Student: The target is a nuclear transport factor 2 family protein from an unclassified Rhodococcus.

Target sequence: MNNPRAHAASRATARETVERYYELIDNGEVEAIDTFVVEHFSADSFVHRPESLRGGGRLDGLERVRRFSTSAAKHSGGPGAMRIGTVLVDPCADGWNILVELHFRIGDNWSRAMEWWTFHDGKATGIQAFYWDTAAMLAPASANVETV

Starting binder: QSPAARRIDEIYDEAIARLRERHGDDFDEDDLDYDEFMETGKEVIKEEGLSDDYLRLLSFLIFIIV

This is the structural model for those sequences.
């Protein structure tokens, strides 16, 4: 098999892995996402969200990525609360960079993020999240909550 | 401060404090059991008489802030 065909298939597989990950979370597929992460993520993979956000930081290793992913699916906002926009796929030294425009709904409002995926040897090695309006996410939610 | 003025950050901190007390030296805030955290947060919200909107905000803080 020549390198152009294997390279194109590798690119398509990486993109499909990214798209499927979000689909499984959005549909609340708890057992399926766990199996999927075990199959498609490297042993030293990570998820990294901004440290300034509560619960943010870096989760290192497949076990932590599994727990995060299954819990995210379990506690998802329901189907249609996450939508993929633009997807950019670019080669790097030993794999792929995939930049995903992600839209997600919080109540009646939509927010967006960019998530940077890395792939090496056909496995996802990391996801880094960048949010459009982190300041809005840090603002006190209690300003709009009714008194009971 | 009244329970109605309590913010999502205070709910988070209380849930963490309960988990730390429950697990002692084994507790690692950087390696949370997310299901246990969410159940603990739900208990805090209920005890304070706060609306279910806080549960959605807490989930959002952890998973999709997100």
């Amino acid at each position: 098999m020549n390198n152009p065909r294997a390279h194109a298939a590798s690119r398509a597989t990486a993109r499909e892995t990214v798209e499927r990950y979000y689909e499984l979370i959005d549909n609340g597929e708890v057992e399926a996402i766990d199996t999927f992460v075990v199959e498609h993520f490297s042993a030293d993979s990570f998820v990294h969200r901004p440290e300034s956000l509560r619960g943010g930081g870096r989760l290192d290793g497949l076990e932590r990525v599994r727990r995060f992913s299954t819990s995210a699916a379990k506690h998802s906002g329901g189907p249609g609360a996450m939508r993929i926009g633009t997807v950019l796929v670019d080669p790097c030294a030993d794999g792929w960079n995939i930049l995903v425009e992600l839209h997600f709904r919080i109540g009646d409002n939509w927010s967006r993020a960019m998530e940077w995926w890395t792939f090496h040897d056909g496995k996802a090695t990391g996801i880094q999240a960048f949010y459009w309006d982190t300041a809005a996410m840090l603002a006190p939610a209690s300003a709009n909550v009714e008194t009971v | 401060q009244s329970p109605a003025a309590r913010r999502i950050d205070e709910i988070y901190d209380e849930a963490i404090a309960r988990l730390r007390e429950r697990h002692g030296d084994d507790f690692d805030e950087d390696d949370l059991d997310y299901d246990e955290f969410m159940e603990t947060g739900k208990e805090v919200i209920k005890e304070e008489g706060l609306s279910d909107d806080y549960l959605r905000l807490l989930s959002f803080l952890i998973f999709i802030i997100v």

All structures and binding effects here are model predictions, so experiments might show something different.

What does Tyr34Pro/Val66Leu do to the binder?

Tutor: Predicted binding hardly changes. The starting design has no reliable placement on the target. In the variant, Pro34 rests against target Arg67 and Ser71, and Leu66 makes a backbone hydrogen bond to target Glu115, but without a gain the start remains the reference.

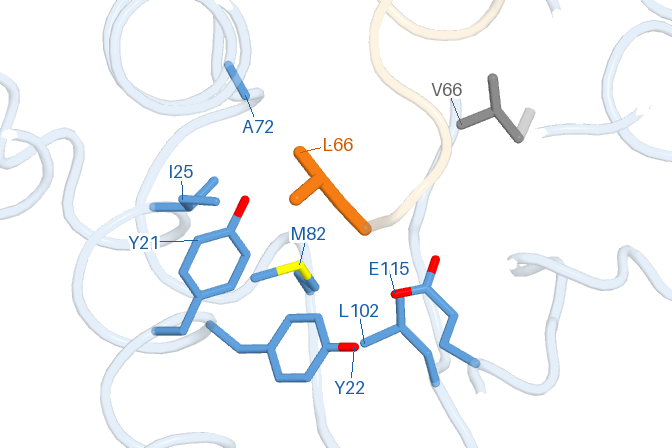
Val66Leu near target Tyr22, Leu102 and Glu115, with the old binder overlaid on the new pose (old side chain gray, new orange, target residues blue). Throughout, dashed lines are the polar contacts of just the one model drawn; the discussion ignores those that don't recur across predictions.

Student: What about Tyr12Lys/Ser59Thr?

Tutor: It is predicted to bind more weakly. Neither it nor the reference docks convincingly, so contacts cannot explain the difference.

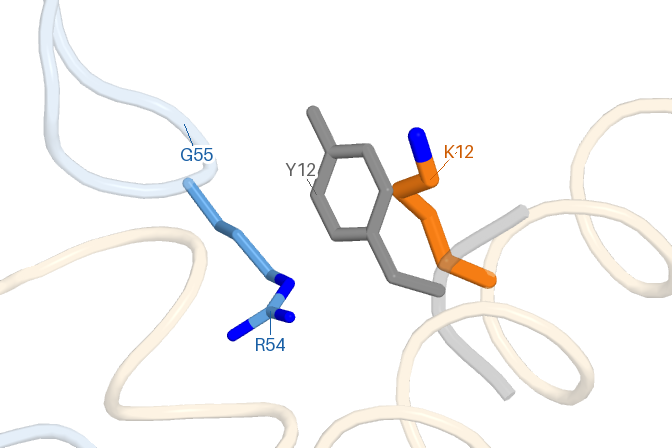
Tyr12Lys beside target Arg54 and Gly55.

Student: And Phe60Leu/Leu61Ser, in the third helix?

Tutor: Predicted binding is about the same. Both side chains shrink, the placement stays uncertain, and neither substitution is kept.

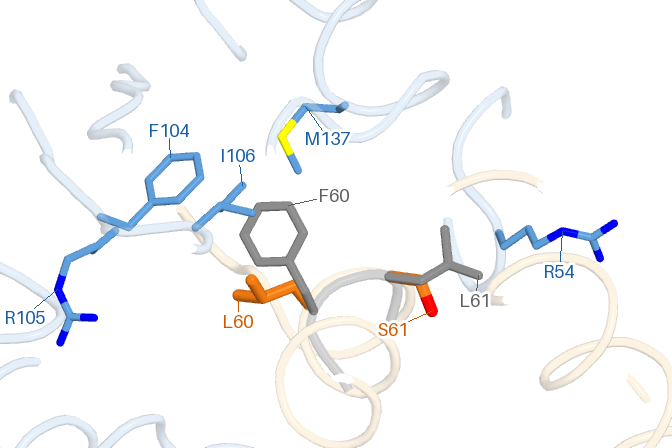
Phe60Leu/Leu61Ser with target Arg54, Phe104 and Ile106.

Student: How does Asp9Tyr/Ser59Trp fare?

Tutor: This variant is predicted to bind more tightly and becomes the reference. A defined pose emerges, with Tyr9 in the first helix against target Arg54. Trp59 nestles among target Ile25, His75, Ser76 and Met82 and hydrogen-bonds to the backbone of Ala72 and His75. Its large indole plausibly fills space that serine or threonine cannot, though Tyr9 may share the credit.

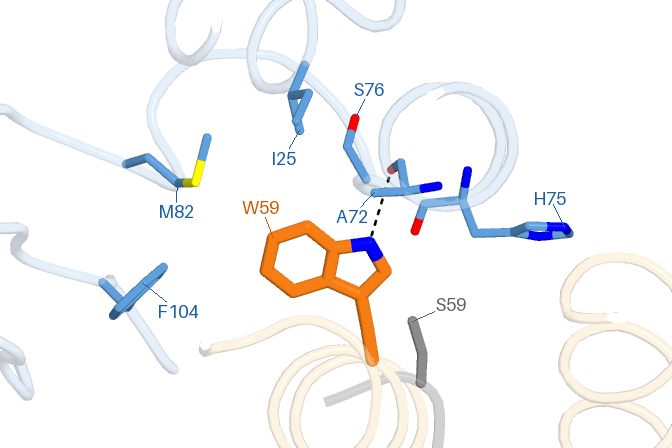
Ser59Trp among target Ile25, Ala72, His75, Ser76 and Met82.

Student: What happens with Asp30Lys/Ile65Gly?

Tutor: Predicted binding stays level, so the reference stands. The binder shifts, and Lys30 hydrogen-bonds to the backbone of target Gly56, where aspartate only grazed Leu59. Gly65 gives up most of isoleucine's packing against target Arg49 and Tyr131. Gain and loss may cancel.

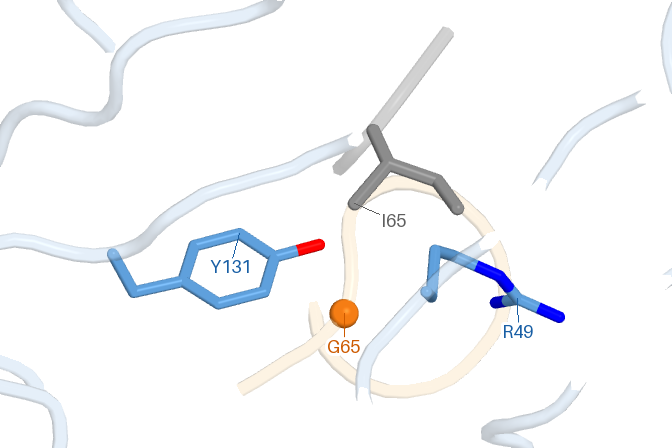
Ile65Gly near target Arg49 and Tyr131, with the old binder overlaid on the new pose.

Student: And Ile62Asp/Ile64Phe?

Tutor: It is predicted to bind much more weakly, with no dependable pose. In the reference, Ile62 hydrogen-bonds through its backbone to target Arg49, and Ile64 lies against target Phe104. Aspartate may unsettle the helix, or phenylalanine may fit poorly; the two cannot be separated.

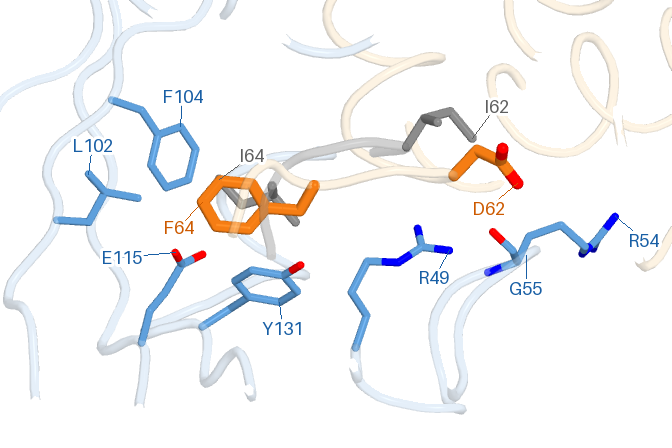
Ile62Asp/Ile64Phe with target Arg49, Phe104 and Tyr131.

Student: What does Gln1Pro/Asp53Glu/Ile64Arg do?

Tutor: The binder is predicted to bind more tightly, and all three carry forward. In a shifted pose, position 64 leaves target Phe104 for Leu53, Tyr131 and Met137. Arg64 also hydrogen-bonds to the backbone of target Arg54 and, through its own backbone, to Tyr131. Arginine's long stem and polar tip may suit this mixed surface. However, Pro1 also gains contact with target Ala139 and Pro140, while binder position 53 still has no stable partner.

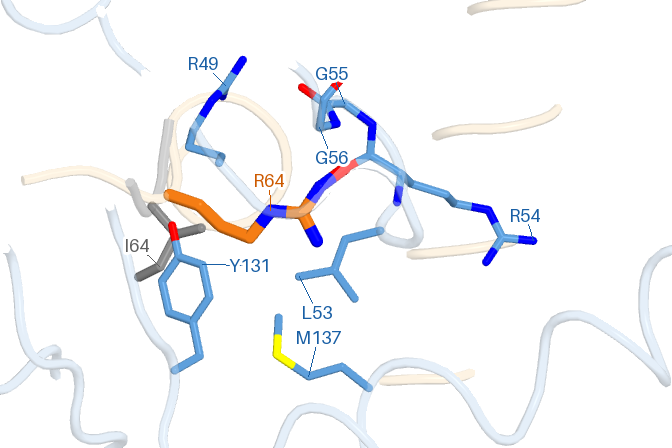
Ile64Arg among target Leu53, Arg54, Tyr131 and Met137.

Student: How about Tyr34Phe/Glu39Phe, in the second helix?

Tutor: That pair is predicted to bind more weakly. As the binder moves, position 34 trades target Leu59 for Arg67 and Ser71 while keeping Phe68, and position 39 loses its light touch on target His75. Binder Asp35 loses hydrogen bonds to target Ser71 and His75, which may outweigh the new packing.

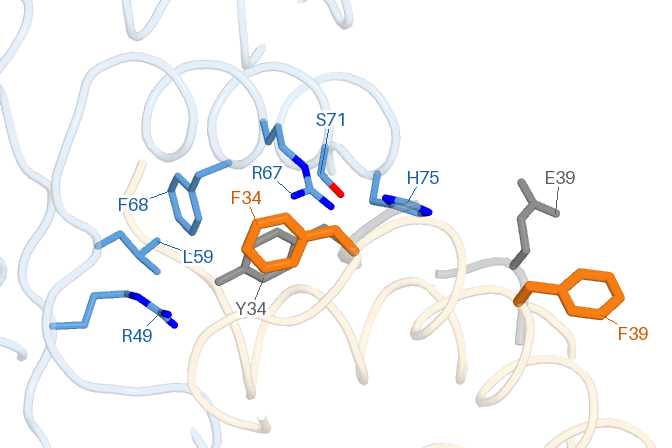
Tyr34Phe/Glu39Phe with target Arg67, Phe68, Ser71 and His75.

Student: And Phe60Leu/Val66Leu?

Tutor: It is predicted to bind far more weakly and has no trustworthy placement. In the reference, Phe60 sits against target Phe104 and Ile106, while terminal Val66 only brushes the target. Either substitution could be responsible.

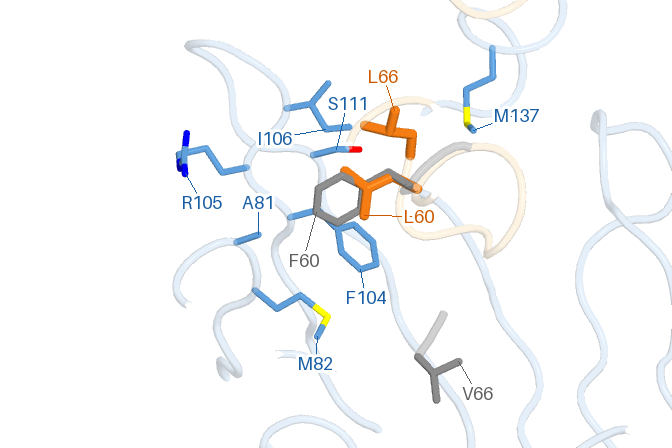
Phe60Leu/Val66Leu overlaid on the earlier pose, near target Phe104, Ile106 and Met137.

Student: What comes of Asp35Glu/Ile62Val?

Tutor: This variant is also predicted to bind much more weakly, and its pose is unresolved. In the reference, Asp35 hydrogen-bonds to target Ser71 and His75 and forms a salt bridge with Lys74, whereas Ile62 reaches target Arg49 through its backbone. Glutamate keeps the charge but may be too long for that polar network.

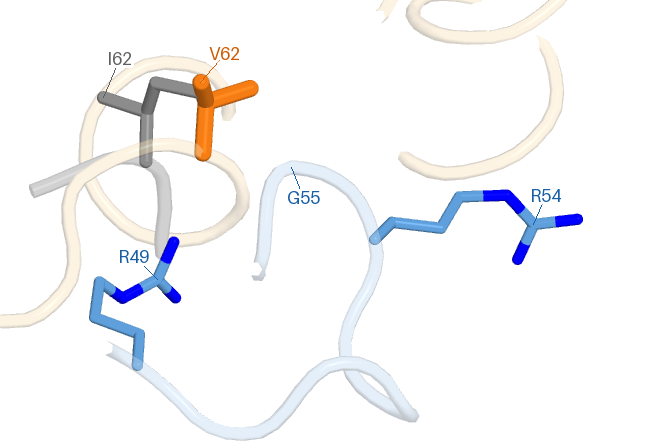
Ile62Val near target Arg49, Arg54 and Gly55.

Student: What about Ala5Met/Phe60Leu?

Tutor: Predicted to bind more tightly, it becomes the reference. Met5 reaches target Ile106, where alanine had no lasting contact. Leu60 gives up Ile106 and only skims target Phe104 and its neighbors, so methionine may be compensating. Leucine is evidently tolerated here, which casts suspicion on Val66Leu in the earlier pair.

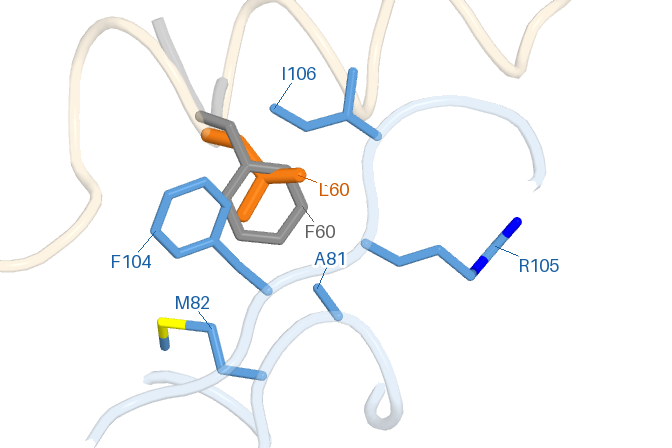
Phe60Leu with target Ala81, Met82, Phe104 and Ile106.

Student: And Tyr12Glu/Met38Phe?

Tutor: The design is predicted to bind far more weakly. Glu12 forms a salt bridge with target Arg54 but loses tyrosine's packing and hydrogen bond at the Gly55 backbone. Phe38 touches target His75, as methionine did. Binder Tyr9 also loses target Arg54, so pairing charges seems a poor replacement for aromatic packing, though Phe38 may contribute.

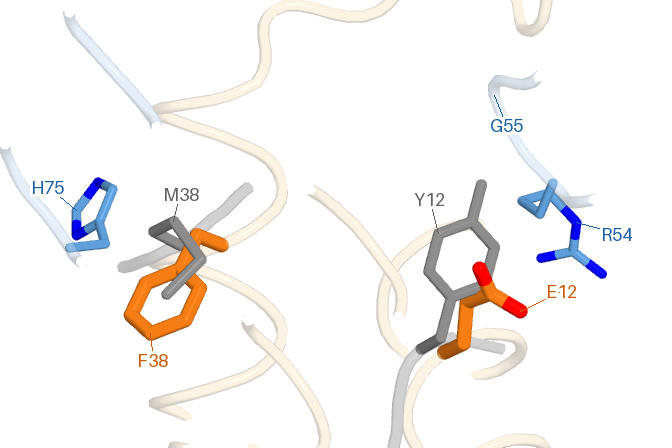
Tyr12Glu/Met38Phe with target Arg54, Gly55 and His75.

Student: How does Arg56His/Ile62Val compare?

Tutor: It is predicted to bind more tightly, and both substitutions stay. Arg56 hydrogen-bonded to the backbone of target Gly77 and Gly78; His56 instead lies against target Arg105 and bonds to its backbone, still touching Ala81. Binder Glu53 gains a hydrogen bond to the backbone of target Gly107. Val62 preserves the backbone bond to target Arg49, suggesting that Asp35Glu caused the earlier loss.

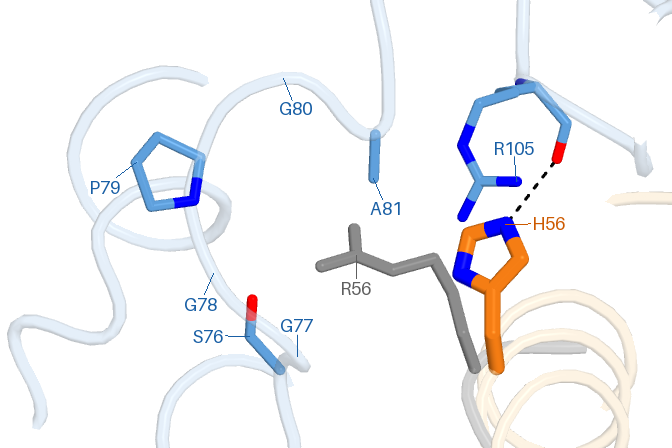
Arg56His near target Gly77, Gly78, Ala81 and Arg105.

Student: What does Leu61Val/Ile65Gly do?

Tutor: With these, the binder is predicted to bind more tightly, giving a new reference. Val61 keeps leucine's contact with target Arg54, and position 65 touches only lightly before and after. Elsewhere, binder Arg64 gains a salt bridge with target Glu115, while Met5 and Trp59 regain target Ile106 and Ile25, respectively. Smaller side chains may let their neighbors settle.

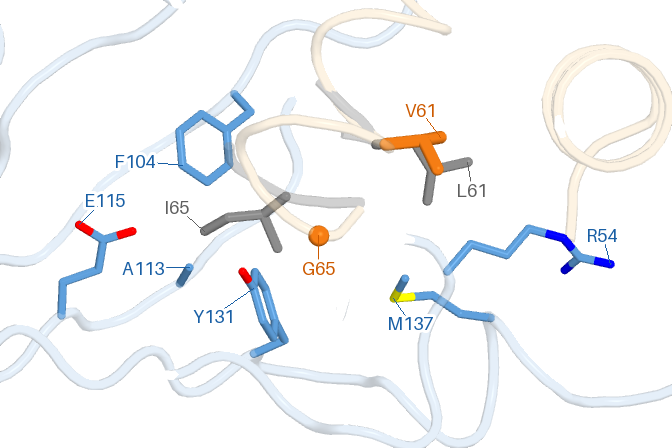
Leu61Val/Ile65Gly with target Arg54, Glu115 and Tyr131.

Student: And Asp30Lys/Val66Leu?

Tutor: This pair is predicted to bind much more weakly. The binder shifts, and the previously unengaged position 30 hydrogen-bonds to the backbone of target Glu51. But Leu66 loses valine's packing against target Phe104, and binder Glu53 loses a salt bridge with target Arg105. Leucine may be too bulky for valine's place in this pose.

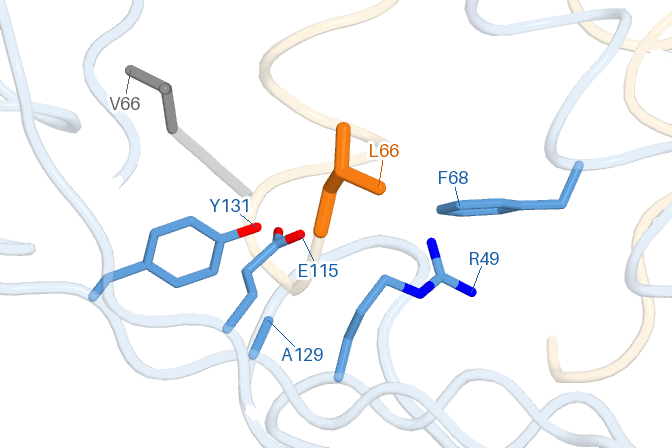
Val66Leu near target Phe68, Glu115 and Tyr131, with the old binder overlaid on the new pose.

Student: What about Thr40Val/Lys42Tyr?

Tutor: It is predicted to bind far more weakly. Neither second-helix position engages the target consistently, before or after. Binder His56 loses its packing against target Arg105, but the contacts do little to explain so large a drop.

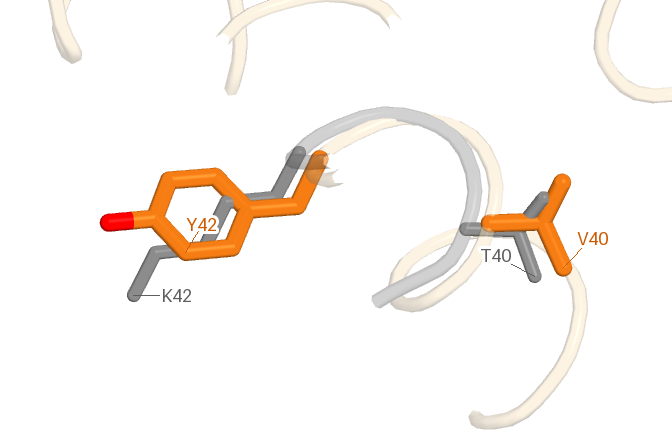
Thr40Val/Lys42Tyr, with no target residue close enough to draw.

Student: How does Glu29Pro/Tyr34Pro fare?

Tutor: The variant is predicted to bind much more weakly and no longer docks reliably. Glu29 is a loop residue without a stable partner, but Tyr34 lies against target Phe68 and Ser71. Proline removes that aromatic ring and can distort a helix. Its apparent harmlessness in the first variant may reflect having no settled interface to lose.

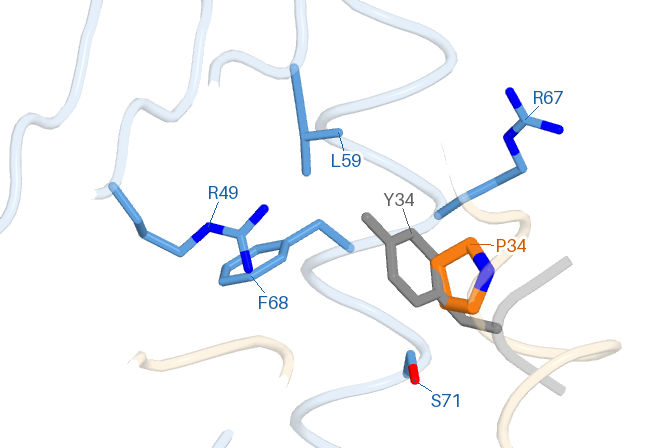
Tyr34Pro near target Arg67, Phe68 and Ser71.

Student: And Tyr9Phe/Tyr12His?

Tutor: Although both stay aromatic, the binder is predicted to bind far more weakly. Both still touch target Arg54, and Phe9 adds target Met137, Ala139 and Ala141. Yet His12 lacks the hydrogen bond to the backbone of target Gly55, and binder Glu53 and His56 lose contacts too. As with Glu12, tyrosine's reach may be what is missing.

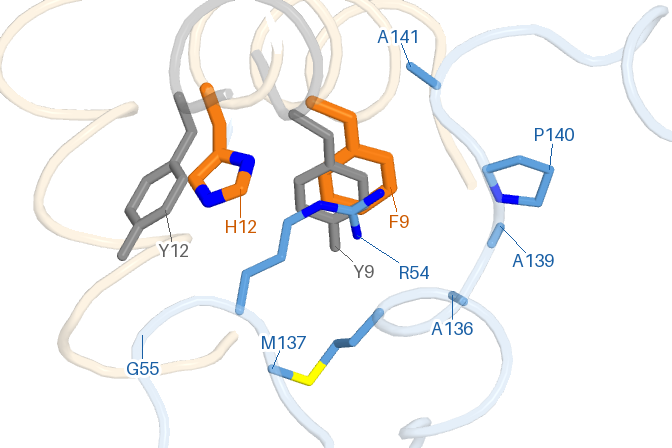
Tyr9Phe/Tyr12His with target Arg54, Gly55, Met137 and Ala141.

Student: What happens with Arg6Phe/Val66Leu?

Tutor: It is predicted to bind much more weakly, without a credible pose. In the reference, Arg6 touches target Ala141 and Val66 touches target Phe104. Leu66 is again a suspect, although it never appears alone.

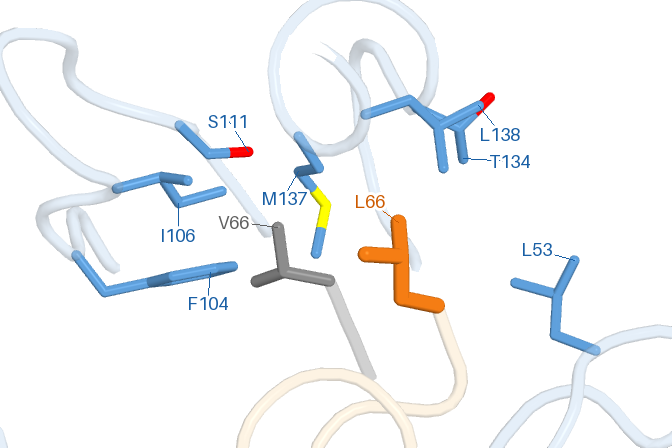
Val66Leu near target Phe104, Ile106 and Met137.

Student: Which design is best overall?

Tutor: The one carrying Gln1Pro/Ala5Met/Asp9Tyr/Asp53Glu/Arg56His/Ser59Trp/Phe60Leu/Leu61Val/Ile62Val/Ile64Arg/Ile65Gly. It is predicted to bind far more tightly than the start, with a confidently modelled interface.

Its sequence: PSPAMRRIYEIYDEAIARLRERHGDDFDEDDLDYDEFMETGKEVIKEEGLSDEYLHLLWLVVFRGV

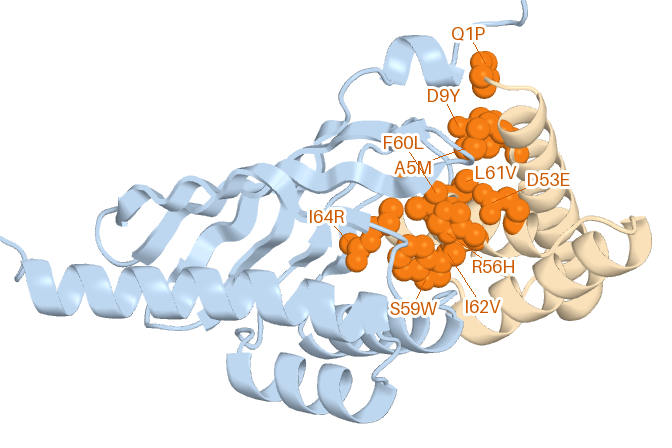
The final complex, with the target pale blue, the binder pale orange and side chains that differ from the start as orange spheres.

Student: So what does this target want from a binder?

Tutor: The predictions favor a third helix that combines packing with polar contacts: bulky Trp59 by target Ile25 and His75, aromatic Phe63 on target Phe68, and nonpolar Leu57 and Leu60 on target Ile106 and Phe104. Around these, Glu53 and His56 engage target Arg105, and Arg64 pairs with target Glu115.

In the first helix, they favor tyrosines at 9 and 12 against target Arg54, acidic Asp13 pairing with it, and long, nonpolar Met5 reaching target Ile106. In the second, they favor aromatic Tyr34 on target Phe68 and short, acidic Asp35 facing target Ser71, Lys74 and His75. Small residues suit binder positions 61, 65 and 66.

Because substitutions come in groups, individual blame is tentative. Still, once this interface forms, the predictions argue against replacing Tyr12, lengthening Asp35, or putting proline at 34, aspartate at 62 or leucine at 66.